Engineer: How does a nanobody grip a surface where greasy and aromatic side chains lie among charged ones? That is the problem posed by small ribosomal subunit protein bS6 from a Deltaproteobacteria bacterium.

The target sequence is MIGYETTYILRADVSDEVQKTFLEKLKGIITTAGGQVIAVEDWGRRRLAYPIQKENRGYYTYLLYTGNNALVAELERNLRINEQALRFLSVKLEDDFDPATFKRRPSPNLAPTVGVTPVTPVGAPVEERKEVTHG

The starting nanobody is QVQLVESGGGLVQAGGSLRLSCAASGFTSYILEMHWYRQAPGKEREWVAAIEWRGGSTHYADSVKGRFTISRDNAKNTVYLQMNSLKPEDTAVYYCNVEPIGYYAPGAHYWGQGTQVTVSS

This is the structural model for those sequences.
Amino acid sequence: MIGYETTYILRADVSDEVQKTFLEKLKGIITTAGGQVIAVEDWGRRRLAYPIQKENRGYYTYLLYTGNNALVAELERNLRINEQALRFLSVKLEDDFDPATFKRRPSPNLAPTVGVTPVTPVGAPVEERKEVTHG
Amino acid sequence: QVQLVESGGGLVQAGGSLRLSCAASGFTSYILEMHWYRQAPGKEREWVAAIEWRGGSTHYADSVKGRFTISRDNAKNTVYLQMNSLKPEDTAVYYCNVEPIGYYAPGAHYWGQGTQVTVSS
């Protein structure tokens, strides 16, 4: 079986209901084309490195599924016409894909530090939720 | 396995030019974007430029627009930053950053070790 991954980024201000409705549409495209949805991951709202369509944040969703090139093309067509979609990318996995053994790599997202003392954690007060790793 | 190697930094006079390179390995199918960031001593890290892997769209911080150009060579998984009309305020360590997609954990970013750029007046 041929495995694929599609990660897409919606505008951060979409409601959870809009996100769920679109996700179900994409899953329906996969199953109708004879593919299988293996995993769906909600990566949440994340800060963008630069604005896209004046948005500073995006809502990331990850799909792992089986299919073929025509299925992927139809998924990407739906993402391309969706006004809420900022970015997306699909990756073809191995032709001999096995969902039971597939593992994603952990993130080593630490940035090199140049002359800056790491921020000590503040106590348990209410914080600035805009901070990412604080690292 | 995943590696980012920056090169091309150095000392240059104001008004001069430098070209930075960043070679990525272990990412061939999973790159969403490649970025350049910079950090001057005592300052927070600052985003400089980005290039989208698919399509090649480029984006720049206002402070460098018109002077810096980001480009890529997909065959080599390499990104370049051409820096022209350099100013002393461009002095910093420049970091390459890859934002991957799919195969890597959510929000993953990979960083190089940096290359020093020093612009003398």
């Amino acid at each position: 079986m041929i495995g694929y991954e599609t990660t897409y980024i919606l505008r951060a201000d979409v409601s959870d209901e809009v996100q769920k409705t679109f996700l179900e549409k994409l899953k329906g495209i996969i199953t109708t084309a004879g593919g299988q949805v293996i995993a769906v991951e909600d990566w949440g709202r994340r800060r963008l490195a630069y604005p896209i369509q004046k948005e500073n944040r995006g809502y990331y969703t990850y799909l792992l599924y089986t299919g073929n090139n025509a299925l992927v093309a139809e998924l990407e067509r739906n993402l391309r016409i969706n006004e809420q979609a900022l970015r997306f990318l699909s990756v073809k996995l191995e032709d001999d894909f096995d969902p039971a053994t597939f593992k994603r790599r952990p993130s080593p997202n630490l940035a090199p530090t140049v002359g800056v003392t790491p921020v000590t954690p503040v106590g348990a007060p209410v914080e600035e939720r805009k901070e990412v790793t604080h690292g | 396995q995943v590696q980012l190697v920056e090169s091309g930094g150095g000392l240059v006079q104001a008004g001069g030019s430098l070209r930075l390179s960043c070679a990525a390995s272990g990412f061939t199918s999973y790159i969403l974007e490649m970025h350049w960031y910079r950090q001057a001593p005592g300052k927070e890290r600052e985003w400089v430029a980005a290039i989208e892997w698919r399509g090649g769209s480029t984006h720049y911080a206002d402070s460098v627009k018109g002077r810096f150009t980001i480009s890529r060579d997909n065959a080599k998984n390499t990104v370049y930053l051409q820096m022209n009309s350099l100013k002393p305020e461009d002095t910093a360590v420049y970091y390459c950053n890859v934002e991957p997609i799919g195969y890597y954990a959510p929000g993953a970013h990979y960083w190089g070790q940096g290359t020093q750029v020093t612009v003398s007046s």

Analyst: Every structure and binding outcome here is a computed prediction, not a measurement. Numbering is sequential along each chain, with no antibody scheme. Each step is compared with the template, the best design so far. The starting nanobody has no reliably predicted placement on the target.

Engineer: Up, down or flat: what does P100A in CDR3 do to predicted binding?

Analyst: Up, and it enters the template. A100 makes no lasting target contact, so the benefit is probably indirect: removing proline's ring may free the loop backbone.

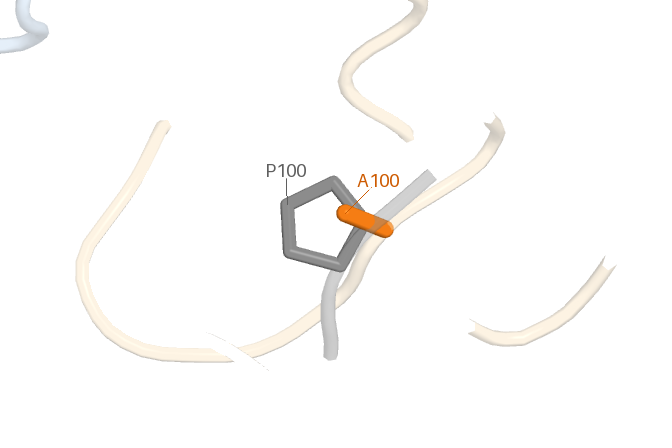
P100A, with no target residue near enough to draw; close-ups show old side chains in gray, new ones in orange and target residues in blue. Only one of the repeated predictions is pictured each time, with dashes for its possible hydrogen bonds; only those that persist from model to model count as bonds in the text.

Engineer: Suppose I say P106G, also in CDR3, would impair recognition. True?

Analyst: Not true; predicted recognition improves greatly, and glycine stays. Proline rested against target W43, whereas glycine only grazes target W43, R46, R104 and L110. The binder repositions, and its W47 leaves target A49. I infer that backbone freedom matters more here than side-chain contact.

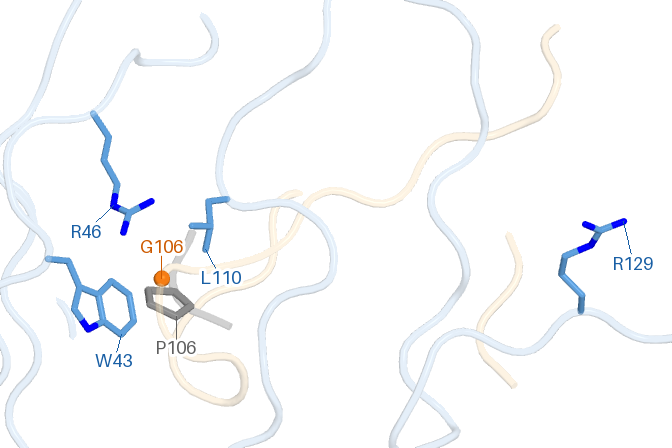
P106G beside target W43, R46, L110 and R129.

Engineer: Can L32F in CDR1 be regarded as beneficial?

Analyst: No, it is predicted to be highly detrimental. Leucine lies against target R87, and phenylalanine also reaches target I9 and L89. But the binder moves, gaining a hydrogen bond from its G106 backbone to target R46 while its H59 loses one to target R87. The rigid ring may fit only by displacing its neighbors.

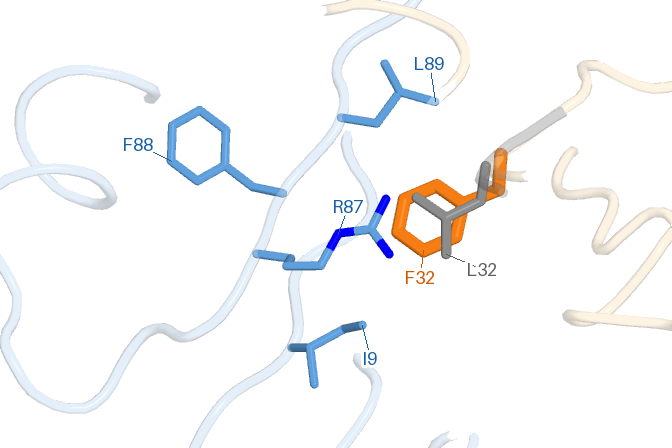
L32F near target I9, R87, F88 and L89.

Engineer: Which way does binding go with F27I+E52D+Y103D?

Analyst: Far down in the prediction, with no dependable placement. Binder F27 in CDR1 had no stable contact, but E52 in CDR2 formed a salt bridge with target R87, and Y103 in CDR3 lay against target R105 and hydrogen-bonded to it. Shortening the acid or removing the ring could each hurt; this step cannot separate them.

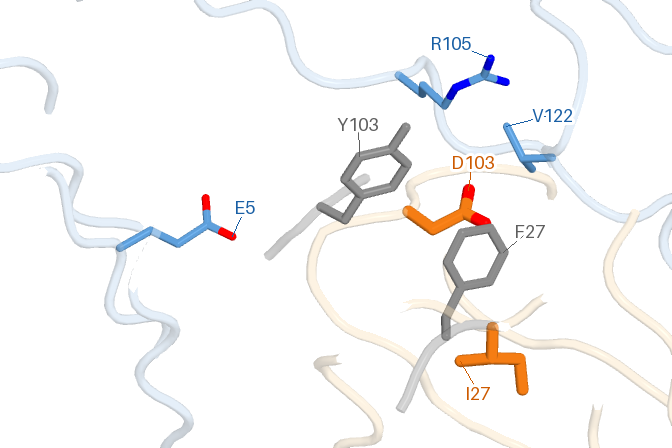
Y103D and F27I laid onto the template's pose, with target E5, R105 and V122.

Engineer: Would L32H+R54Y+G106R impair recognition?

Analyst: No, predicted recognition stays about steady, so the template stands. Binder R106 forms a salt bridge with target E41 and leans on W43, while Y54 in CDR2 settles on target L89. However, binder H32 only skims target R87, H59 loses its bond there, and Y103 trades target R105 for Y62. Gains and losses may cancel.

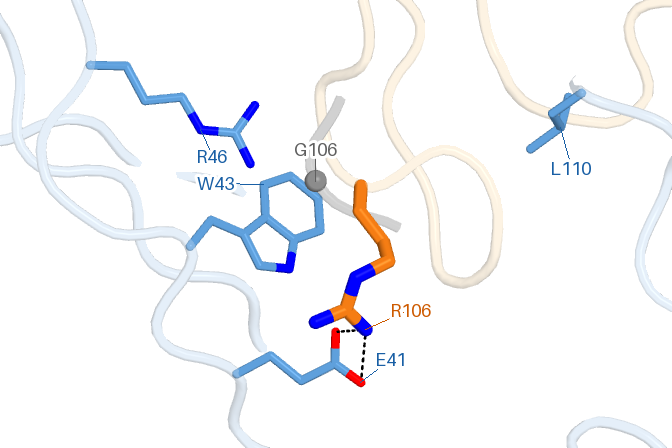
G106R with target E41, W43, R46 and L110.

Engineer: Is G106Y beneficial?

Analyst: No, it is modelled as detrimental. Tyrosine replaces glycine's light touches with firmer contact against target W43 and R105, plus a backbone hydrogen bond to target R46. The binder shifts too, so accommodating the ring may cost more than those contacts return.

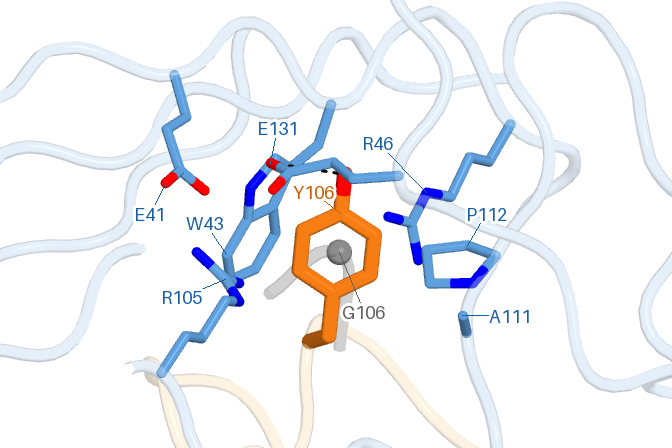
G106Y near target W43, R46 and R105, with the old binder laid onto the new pose.

Engineer: Up, down or flat for S29T+G106P+H109Q?

Analyst: Predicted binding goes far down. In CDR1, binder residue 29 still brushes target V91 but leaves L89. In CDR3, residue 109 swaps a faint contact with target N109 for one with A49, and proline presses on target W43 and P108. Proline is the likely culprit, since replacing it alone helped so much, though the others may contribute.

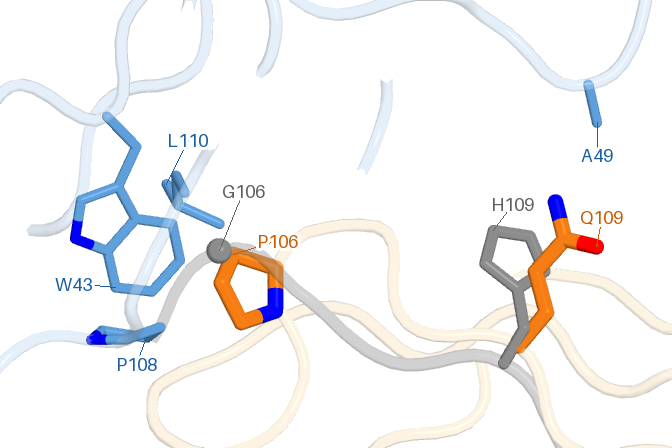
G106P and H109Q with target W43, A49, P108 and L110, the old binder laid onto the new pose.

Engineer: My next statement is that G106L would impair recognition. True?

Analyst: True, and severely, by the prediction. Leucine sits against target W43 but gives up glycine's other light contacts, and the binder reorients. A greasy side chain beside tryptophan looks attractive, yet the loop may need a backbone shape that glycine adopts more easily.

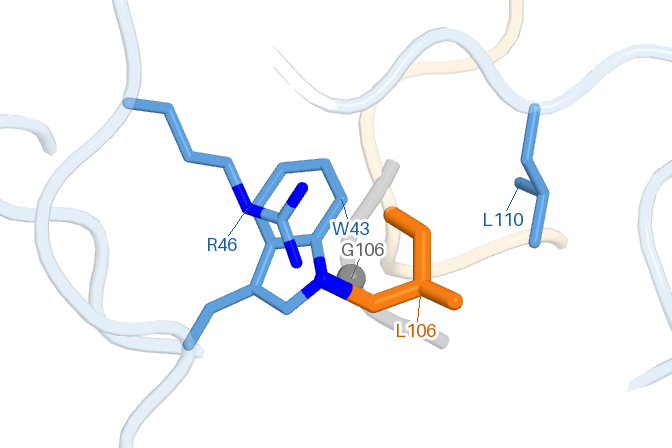
G106L beside target W43, R46 and L110.

Engineer: Does Y110P in CDR3 benefit engagement?

Analyst: No, it is expected to be very harmful, and no convincing pose remains. Binder Y110 had no consistent target contact, so contacts don't explain this. Proline may distort the loop's base, or the tyrosine may support its fold.

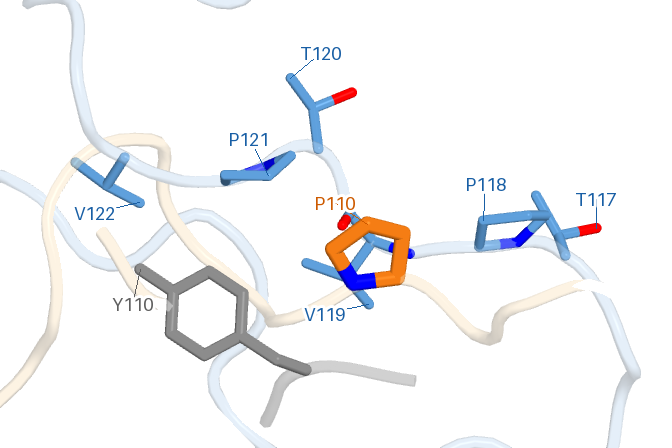
Y110P laid onto the template's pose, near target T117 through V122.

Engineer: How does Y30F in CDR1 move binding?

Analyst: Sharply down, as computed. Tyrosine contacts target E5 and V91; phenylalanine keeps only V91. The binder slides, and its Y103 leaves target R105, with new contacts elsewhere failing to compensate. The hydroxyl plausibly suits this boundary between an acid and a hydrophobic patch.

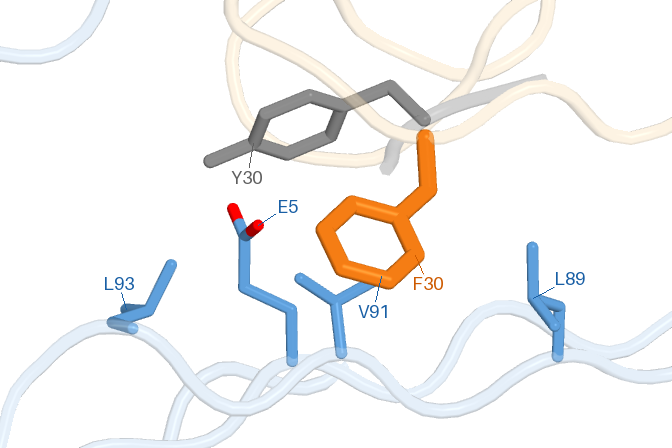
Y30F among target E5, L89, V91 and L93.

Engineer: True or false: I31R+Y103L+G106N would impair recognition?

Analyst: True; predicted recognition falls drastically, leaving no trustworthy placement. The step puts a charge in CDR1 where isoleucine grazed target L89, removes the binder ring that lay against target R105, and replaces the flexible glycine. Any of these could be responsible.

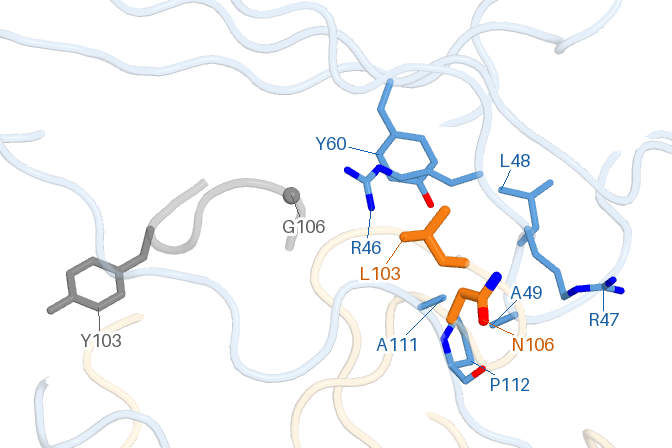
Y103L and G106N laid onto the template's pose, near target R46, A49 and Y60.

Engineer: Can I31V+E52Y+I101L be counted as beneficial?

Analyst: Yes, it is predicted to be beneficial, and the whole set joins the template. Binder V31 still brushes target L89, and L101 in CDR3 keeps isoleucine's contacts with target T7 and L89. Binder Y52 gives up the salt bridge to target R87 but lies against that arginine and hydrogen-bonds to the target F88 backbone. That is the clearest chemical change, but the pose also adjusts, and no substitution can take sole credit.

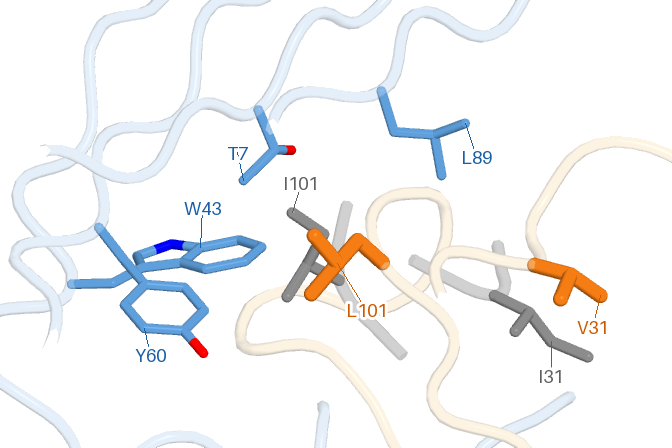
I101L and I31V with target T7, W43, Y60 and L89.

Engineer: Up, down or flat with A105V in CDR3?

Analyst: Down, in the model. Alanine just reaches target L110, while valine holds no steady contact and the binder shifts. Its branching may restrict the loop next to binder G106.

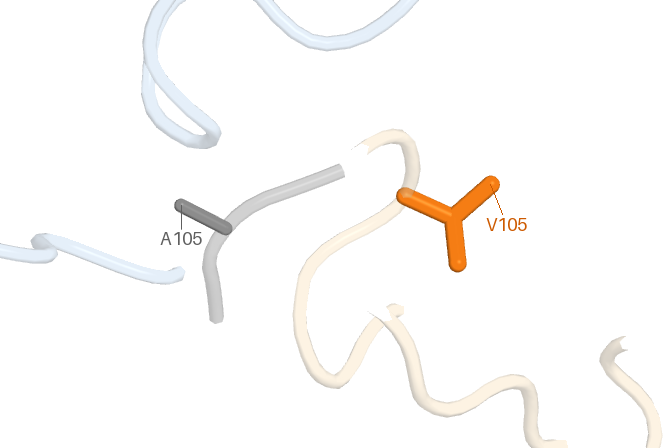
A105V with the old binder laid onto the new pose and no target residue near enough to draw.

Engineer: Would G107N, further along that loop, impair recognition?

Analyst: Yes, predicted recognition is heavily impaired, and the placement becomes uncertain. Glycine only grazed target W43, which hardly explains such a loss. This turn may need its flexibility or lack room for a side chain.

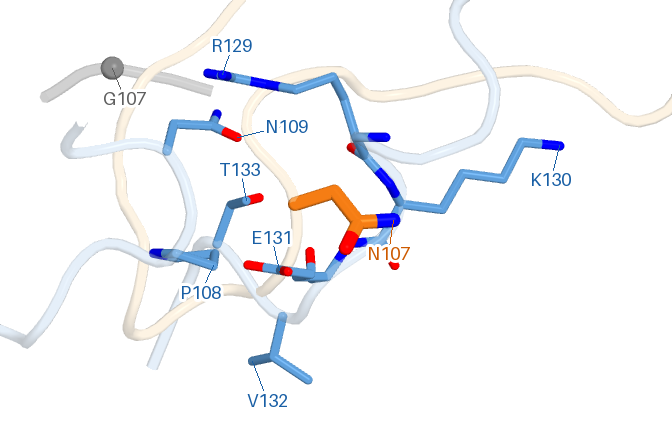
G107N laid onto the template's pose, near target P108, N109 and R129 through T133.

Engineer: Is R54P+L101F+Y110N good for engagement?

Analyst: No, it is computed to be strongly detrimental, with no reliable pose. In this template, binder R54 forms a salt bridge with target E76 and rests on F88, despite the like charge of target R80 nearby. Proline cannot supply that bridge, phenylalanine may crowd target T7 and L89, and the noncontacting binder Y110 is replaced again. The blame cannot be apportioned.

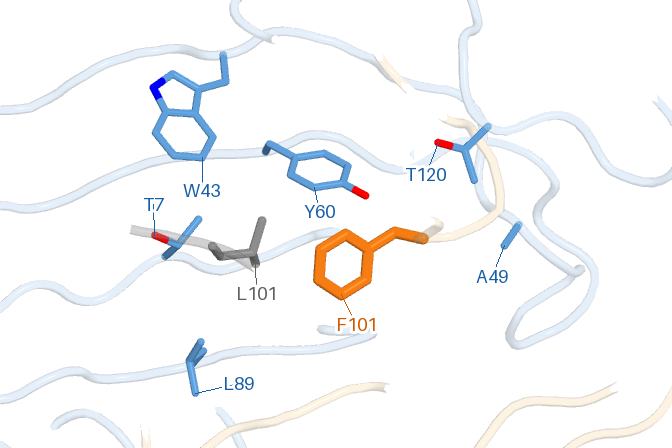
L101F laid onto the template's pose, near target T7, W43, Y60 and L89.

Engineer: And which way does Y103D go by itself?

Analyst: Far down; the prediction no longer settles on a pose. Binder Y103 now lies against target R105, with its backbone hydrogen-bonded to target E5. Aspartate removes the broad ring and may bring negative charge too near that glutamate. This substitution could account for the earlier collapse of the combination containing it.

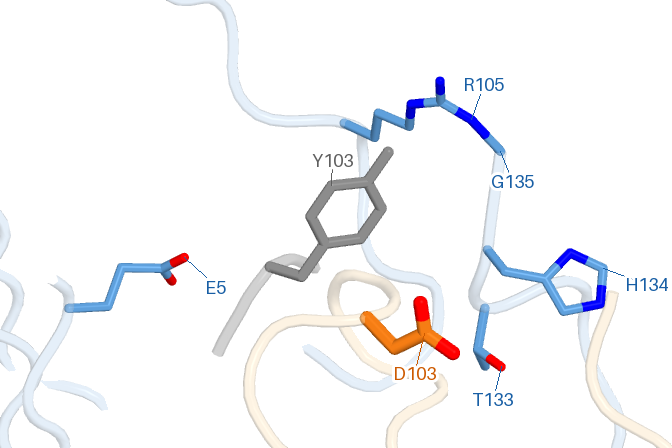
Y103D laid onto the template's pose, with target E5 and R105.

Engineer: Which design comes out best overall?

Analyst: The one carrying I31V+E52Y+P100A+I101L+P106G. Its predicted binding is far better than the start's, though the modelled interface is only moderately confident.

Its sequence is QVQLVESGGGLVQAGGSLRLSCAASGFTSYVLEMHWYRQAPGKEREWVAAIYWRGGSTHYADSVKGRFTISRDNAKNTVYLQMNSLKPEDTAVYYCNVEALGYYAGGAHYWGQGTQVTVSS

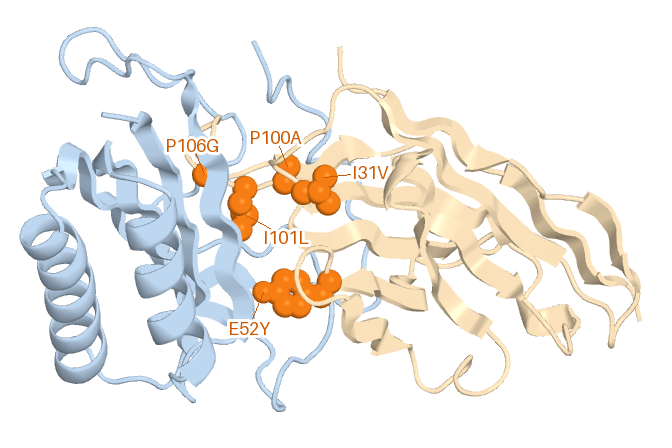
The final complex, with the target pale blue, the binder pale orange and side chains that differ from the start as orange spheres.

Engineer: So what does this target want from a binder?

Analyst: The predictions favor snug coverage of its strands: binder Y30 on target V91, L101 on target T7 and L89, and L32 and Y52 on target R87. They also favor tyrosine at binder 103, against target R105.

In the model, binder E33, H35, W47, A50 and H59 surround target Y50. Salt bridges join binder E33, R45 and R54 to target R87, E127 and E76 respectively, and binder E99 hydrogen-bonds to target Y60. None of these binder positions was varied alone.

CDR3 fares best with alanine at 100 and 105 and glycine at 106 and 107, the G106 backbone bonding to target R46. On the binder, avoid proline at 100, 106 or 110, phenylalanine at 30 or 32, aspartate at 103, and bulk added to 105 through 107 merely to gain contact.